Student: This site on a helix-turn-helix domain from Myroides odoratus mixes greasy side chains with acidic ones and stretches of loop backbone. How does a nanobody cover the grease while satisfying the polar groups beside it?

The target is MGYHTPTGKYVCIFLTLLKICNYKIIEIMSLKEEIAQKLKARRIELGLTMEELAILVWGDPAKRAQISNYENGKRAFSLDTLELFLEALQMNLILQNK

The starting nanobody is QVQLQESGGGLVQAGGSLRLSCAASGQTSSIEATGWFRQAPGKEREFVALISQDDGSTYYADSVQGRFTISRDNAETTVYLQMNSLKPEDTAVYYCAALLKRSRYSRRRKLYWGQGTQVTVSS

Predicted structure:
Amino acid sequence: MGYHTPTGKYVCIFLTLLKICNYKIIEIMSLKEEIAQKLKARRIELGLTMEELAILVWGDPAKRAQISNYENGKRAFSLDTLELFLEALQMNLILQNK
Amino acid sequence: QVQLQESGGGLVQAGGSLRLSCAASGQTSSIEATGWFRQAPGKEREFVALISQDDGSTYYADSVQGRFTISRDNAETTVYLQMNSLKPEDTAVYYCAALLKRSRYSRRRKLYWGQGTQVTVSS
């Protein structure tokens, strides 16, 4: 039994006779968080700064703080905004049946 | 196609001034905005200034606000960066960049880059 740190993907869990240990657990991410992580990873892959992405998305370098809010999961995408990001980052959105 | 030709870089003493020019040619009607970025050795590329083609709105990085002025000529084919009160930390390769419009044939904005011009500010 265990839990993870906010940035980690695992925690180590011990029973009631515990000493301090590292925990591993699988954390389920929201869709917003998953999309944010994928978009950030793609931006870094393309070698774009946040200001450059703000320019590509909105034509406005002053909106770099908005890039940060989306990438950290602090702000949910509208579909229109998500489309602008996907186009700027040269990505497709694929919906699959389960 | 858009072509960008930069000029005006060089060596200058701290406190001095330089004016960079960026001449655009080709399909210049596809340009939404033109501006300048810079990159010093070992550093990430940094936004400097941008001027909108539509309404002439200007944008500046905090580090250059009040010292640098972006402008364009009457024909709107050349964009200038007037750099005053230069500091050694302004030393970098300066790149002109054109932001290309989205269209029915291209659904994303693109940045097209010039070749770069060196600006060196000695102390």
């Amino acid at each position: 039994m265990g839990y993870h740190t906010p940035t980690g993907k695992y925690v180590c869990i011990f029973l009631t006779l515990l000493k301090i240990c590292n925990y591993k657990i699988i954390e389920i991410m929201s869709l917003k968080e998953e999309i944010a992580q994928k978009l950030k990873a793609r931006r870094i892959e393309l070698g774009l700064t946040m200001e450059e992405l703000a320019i590509l998305v909105w034509g406005d370098p002053a909106k770099r703080a908005q890039i940060s809010n989306y990438e950290n999961g602090k702000r949910a995408f509208s579909l229109d905004t998500l489309e602008l990001f996907l186009e700027a980052l040269q990505m497709n959105l694929i919906l699959q049946n389960k | 196609q858009v072509q960008l030709q930069e000029s005006g870089g060089g060596l200058v003493q701290a406190g001095g001034s330089l004016r960079l020019s960026c001449a655009a040619s080709g399909q210049t009607s596809s340009i939404e905005a033109t501006g300048w970025f810079r990159q010093a050795p070992g550093k990430e590329r940094e936004f400097v200034a941008l001027i909108s083609q539509d309404d002439g709105s200007t944008y500046y990085a905090d580090s250059v606000q009040g010292r640098f002025t972006i402008s364009r000529d009457n024909a709107e084919t050349t964009v200038y960066l007037q750099m005053n009160s230069l500091k050694p930390e302004d030393t970098a390769v300066y790149y002109c960049a054109a932001l290309l419009k989205r269209s029915r044939y291209s659904r994303r904005r693109k940045l097209y880059w010039g070749q770069g011009t060196q600006v060196t500010v000695s102390s």

Tutor: We can explore that through swaps in the binder, numbering each chain sequentially rather than by an antibody scheme. All structures and binding effects here are computed predictions, not laboratory measurements. Each variant is compared with the parent sequence, the best design up to that point.

Student: Binder D55, in CDR2, has no steady target contact. How would D55->T fare?

Tutor: Likely on par with the parent, which stays. Threonine makes no steady contact either, although binder W113 now meets target E52.

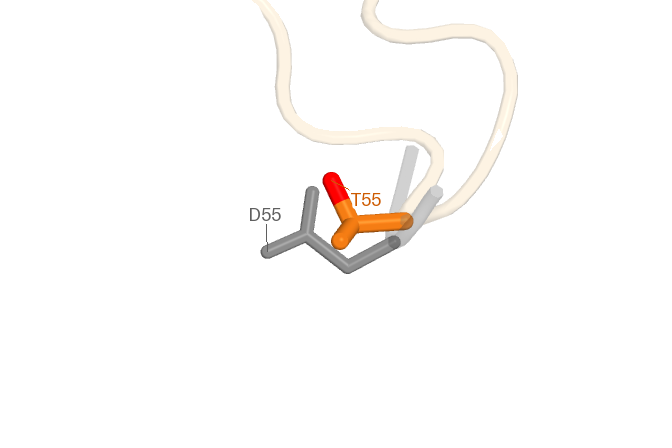
D55->T, with no target residue near enough to draw; close-ups show old side chains gray, new ones orange and target residues blue. Only one of the repeated predictions is pictured each time, with dashes for its possible hydrogen bonds; the description keeps to bonds found in a majority of the models.

Student: Binder Y59 in CDR2 rests on target D60 and P61, while R107 in CDR3 forms salt bridges with target E83 and E87. Summarise Y59->L + R107->E.

Tutor: Greatly reduced predicted binding, with no reliable pose. Putting an acid among acids plausibly causes repulsion, but the lost ring could matter too.

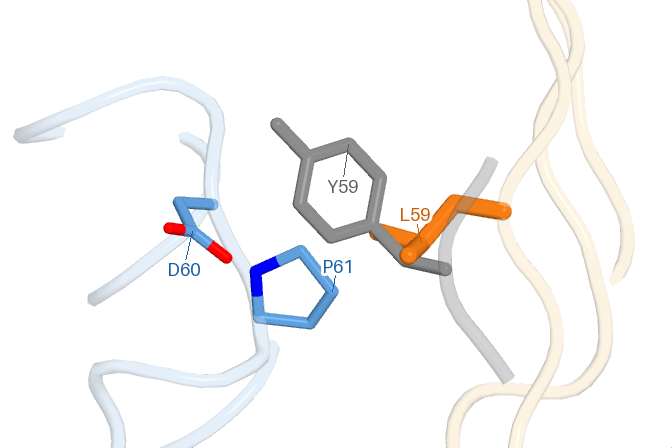
Y59->L beside target D60 and P61.

Student: Binder L111, in CDR3, lies against target E52 and L56. What happens to affinity with L111->R?

Tutor: Predicted affinity falls sharply, and the model cannot place the binder confidently. Despite the nearby glutamate, this spot probably suits a nonpolar side chain better than a charge.

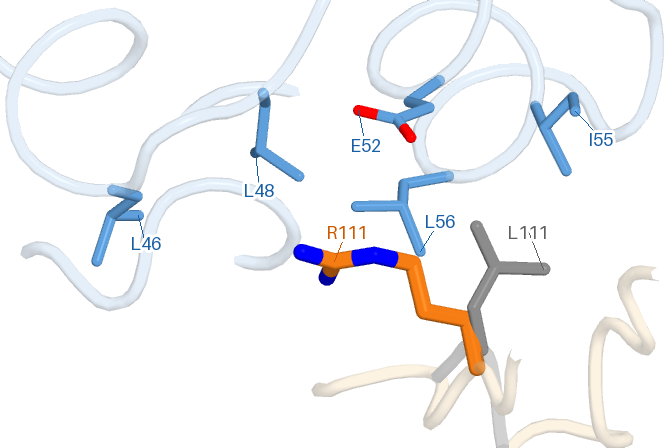
L111->R near target E52, I55 and L56.

Student: In CDR3, R108 touches target E87 and Q90, and R109 touches target L56 and hydrogen-bonds to the V57 backbone. How would R108->P + R109->Y do?

Tutor: Likely far worse, with no settled pose. Proline may distort the loop, or tyrosine may fail to replace arginine's bond; the pair cannot be separated.

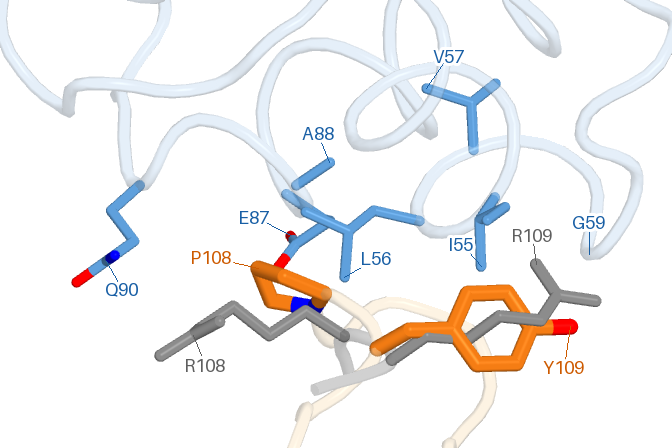
R108->P + R109->Y laid onto the parent's pose, near target L56, V57, E87 and Q90.

Student: Binder L50, in CDR2, touches only target P61. What follows from L50->Y?

Tutor: Enhanced predicted binding, so this becomes the parent. Tyrosine reaches target I55 as well as P61 and hydrogen-bonds to the target's G59 backbone. Its ring seems to cover the grease while its hydroxyl satisfies the loop. Nearby, binder Y59 gains target A62, though binder F47 loses I55.

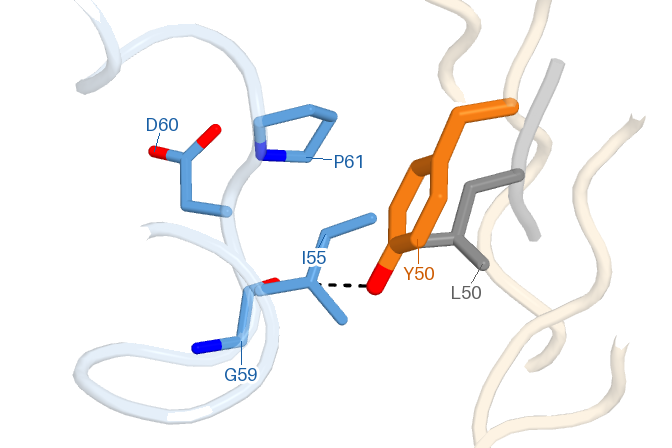
L50->Y among target I55, G59, D60 and P61.

Student: Y50 now has that bond, and binder R108 touches target Q90. What happens with Y50->F + R108->N?

Tutor: Predicted affinity falls. Phenylalanine keeps the packing but cannot bond to target G59, and asparagine only grazes target E87. The missing hydroxyl is a reasonable suspect, though either swap could contribute.

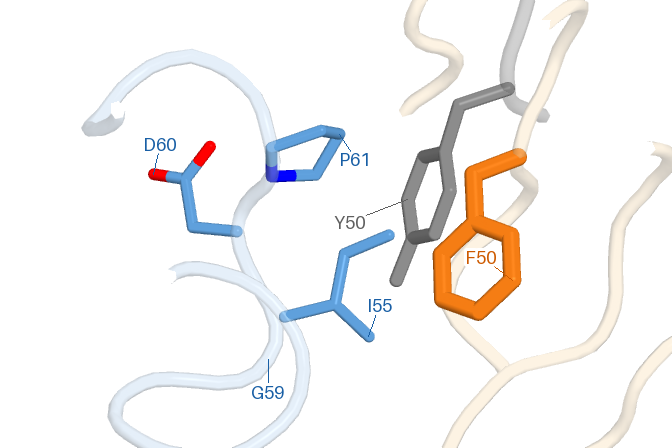
Y50->F beside target I55, G59 and P61.

Student: Binder Y59 sits on target P61 and A62. How would Y59->E compare?

Tutor: Likely far worse than the parent; no dependable pose emerges. Glutamate offers little packing surface and may be repelled by target E51 and D60.

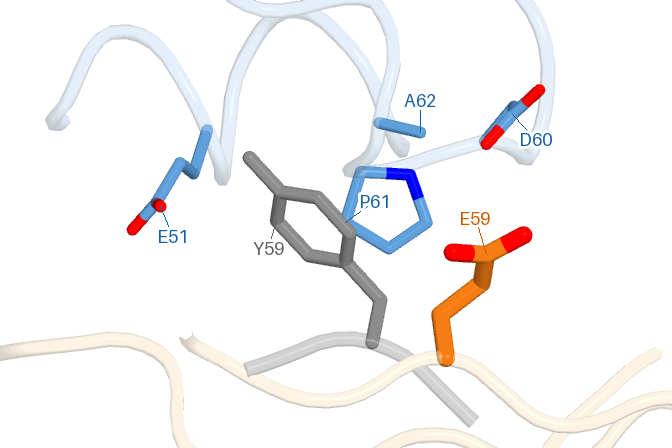
Y59->E near target E51, D60, P61 and A62.

Student: And Y59->F, over those same two residues?

Tutor: Reduced predicted binding. Phenylalanine still touches target P61 and A62, so the contacts don't explain the loss. The hydroxyl apparently contributes something.

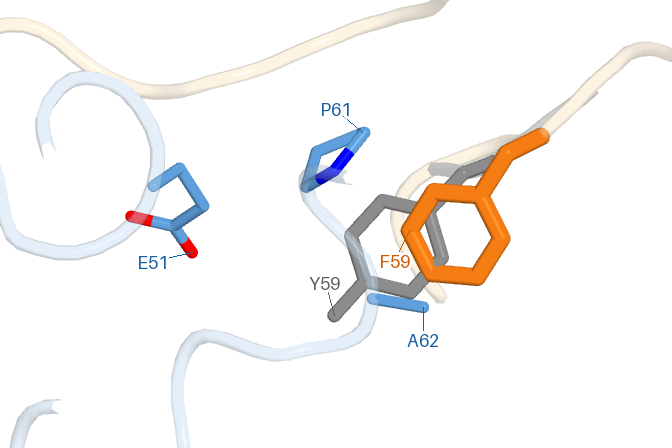
Y59->F near target E51, P61 and A62.

Student: Back at L111, against target E52 and L56, what does L111->M do to affinity?

Tutor: It is predicted to fall. Methionine keeps target L56 but trades E52 for I55, and binder R45 loses a backbone bond to target G47. Leucine's branched shape may simply fit better.

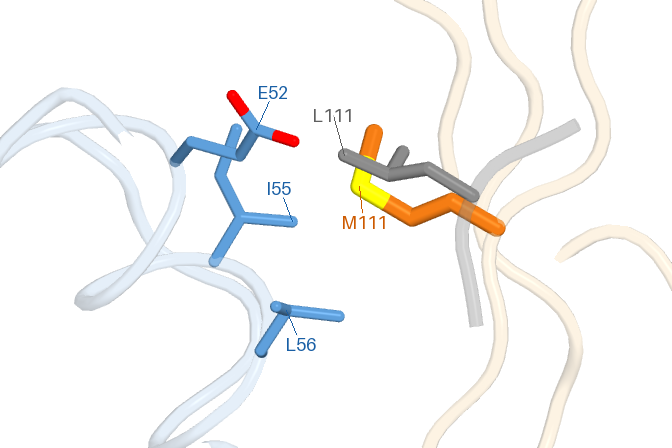
L111->M against target E52, I55 and L56.

Student: How would Y59->L + L111->T fare, changing the contacts with both target P61 and A62 and target E52 and L56?

Tutor: Likely far worse, without a trustworthy pose. Both side chains shrink, which may weaken two packing sites at once.

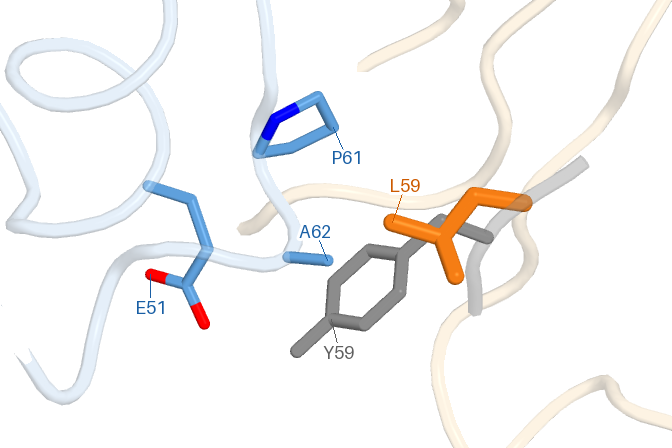
Y59->L near target E51, P61 and A62.

Student: Summarise Y59->I, again replacing the ring on target P61 and A62.

Tutor: Reduced binding is expected. Isoleucine touches both, while binder L111 slips off target E52. Together with the phenylalanine variant, this suggests that being hydrophobic is not enough here.

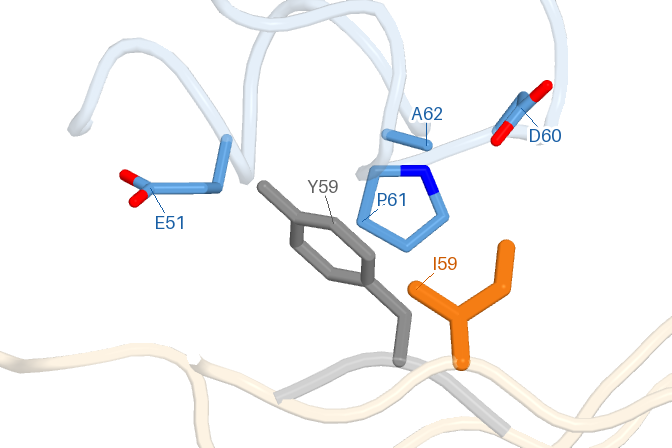
Y59->I near target E51, D60, P61 and A62.

Student: Binder Y50 contacts target I55, G59 and P61; R107 pairs with target E83 and touches E87. What happens with Y50->L + R107->P?

Tutor: Predicted affinity falls. Leucine retains only P61, and proline touches E87 but has no charge for E83. Both lost polar interactions probably count.

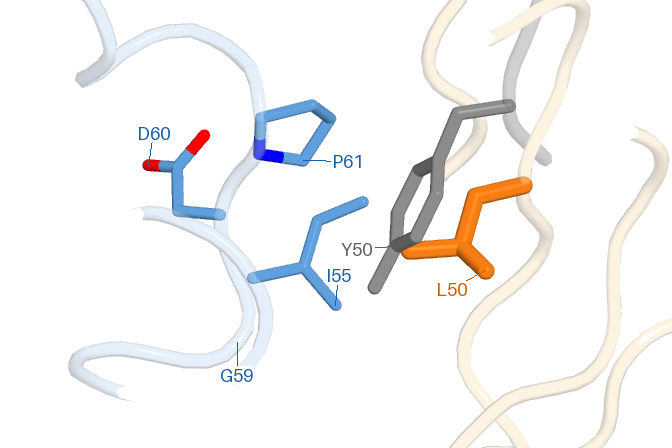
Y50->L beside target I55, G59 and P61.

Student: How would R108->F fare, given that the arginine touches only target Q90?

Tutor: Likely better, and it becomes the parent. The ring lies against target E83, L84 and E87, and binder L111 adds target I55. Even on an acidic helix, a ring can presumably profit from covering leucine and the glutamates' carbon stems.

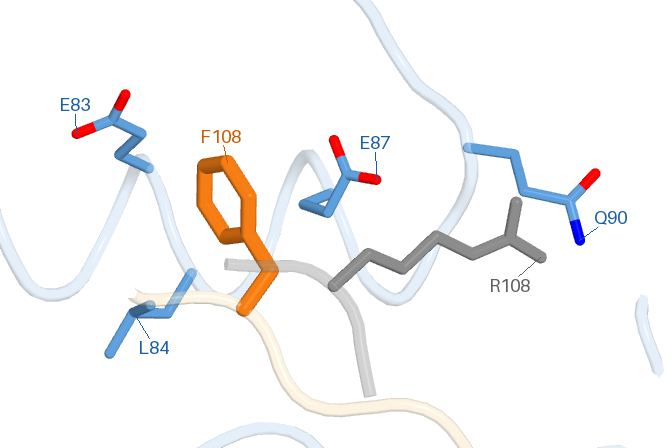
R108->F near target E83, L84, E87 and Q90.

Student: Binder L99 in CDR3 touches target I55; R109 lies along target L56, W58 and G59 and bonds to the V57 backbone. Summarise L99->I + R109->Y.

Tutor: Greatly reduced predicted binding, with no convincing pose. Both variants carrying R109->Y fare this way, suggesting the arginine matters, but neither isolates it.

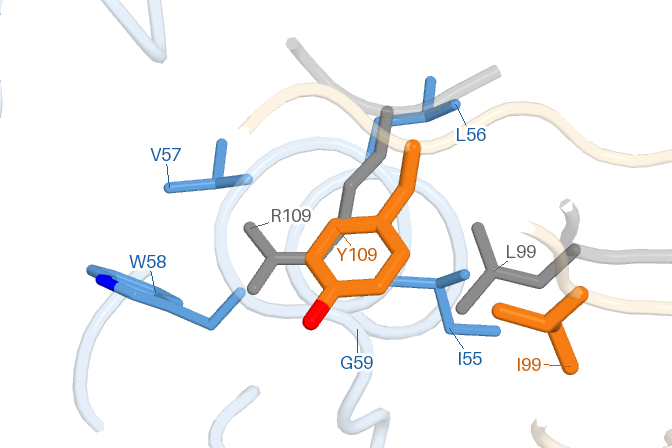
L99->I + R109->Y near target I55, L56, V57, W58 and G59.

Student: Neither Q53 nor D55 in the binder's CDR2 steadily touches the target. What does Q53->F + D55->T do to affinity?

Tutor: Predicted affinity rises, making this the parent. Neither new residue makes steady contact, so the reason is unclear. D55->T alone was neutral in an earlier parent, which hints at F53 or the combination without settling it.

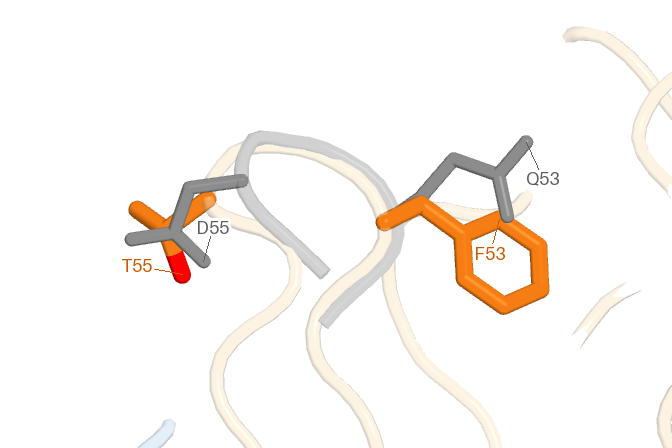
Q53->F + D55->T, with no target residue near enough to draw.

Student: Binder S52, in the same loop, also lacks steady contact. How would S52->N fare?

Tutor: Likely on par, so the parent stays. Asparagine doesn't engage the target either.

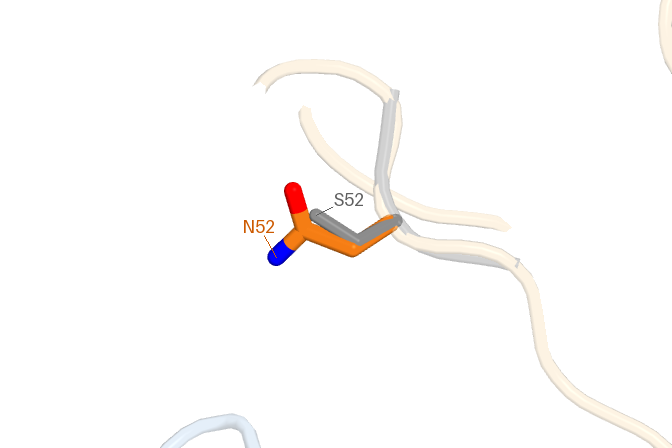
S52->N, with no target residue near enough to draw.

Student: Binder T34 in CDR1 has no steady contact, and L99 touches target I55. Summarise T34->I + L99->S.

Tutor: Reduced predicted binding. I34 finds no partner and serine hardly reaches target I55. Binder L111 also loses I55, and R107 loses target D80 and L84. Thinner cover over I55 may loosen CDR3, though T34->I could share the blame.

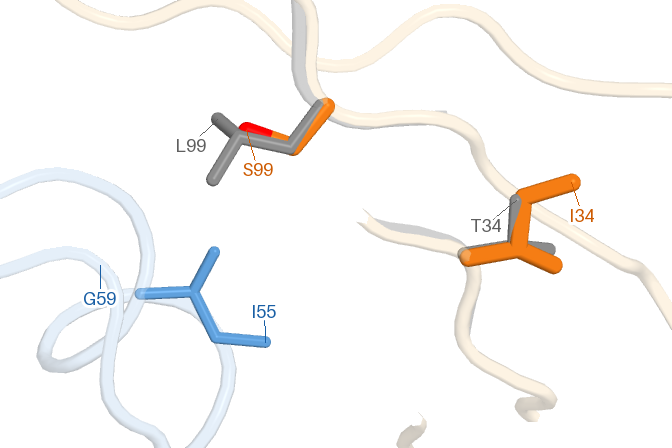
T34->I + L99->S, with target I55 and G59 drawn.

Student: Which design comes out best overall?

Tutor: The one carrying L50->Y + Q53->F + D55->T + R108->F. It is predicted to bind far better than the start, with moderate confidence in its interface.

Its sequence is QVQLQESGGGLVQAGGSLRLSCAASGQTSSIEATGWFRQAPGKEREFVAYISFDTGSTYYADSVQGRFTISRDNAETTVYLQMNSLKPEDTAVYYCAALLKRSRYSRFRKLYWGQGTQVTVSS

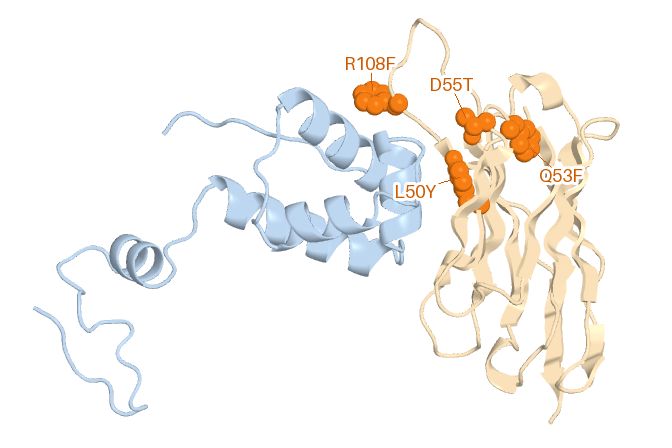
The final complex, target pale blue and binder pale orange, with side chains that differ from the start as orange spheres.

Student: So what does this target want from a binder?

Tutor: The predictions favor nonpolar cover with well-placed polar groups. Target I55 and L56 suit leucines at binder 99 and 111. The target's G59 to A62 loop suits tyrosines at binder 50 and 59, the first bonding to its backbone. The helix bearing target E83, L84 and E87 suits phenylalanine at binder 108.

The modelled interface also keeps binder arginines: R107 for target E83, R109 for the V57 backbone, and framework R45 for E52, with F37, F47 and W113 packing nearby. Their individual worth is less certain, since none was swapped alone.

The predictions argue against an acid at binder 59, a charge at 111, and shrinking the packing residues or removing the tyrosine hydroxyls. Paired swaps also urge caution over an acid at 107, proline at 107 or 108, and tyrosine at 109.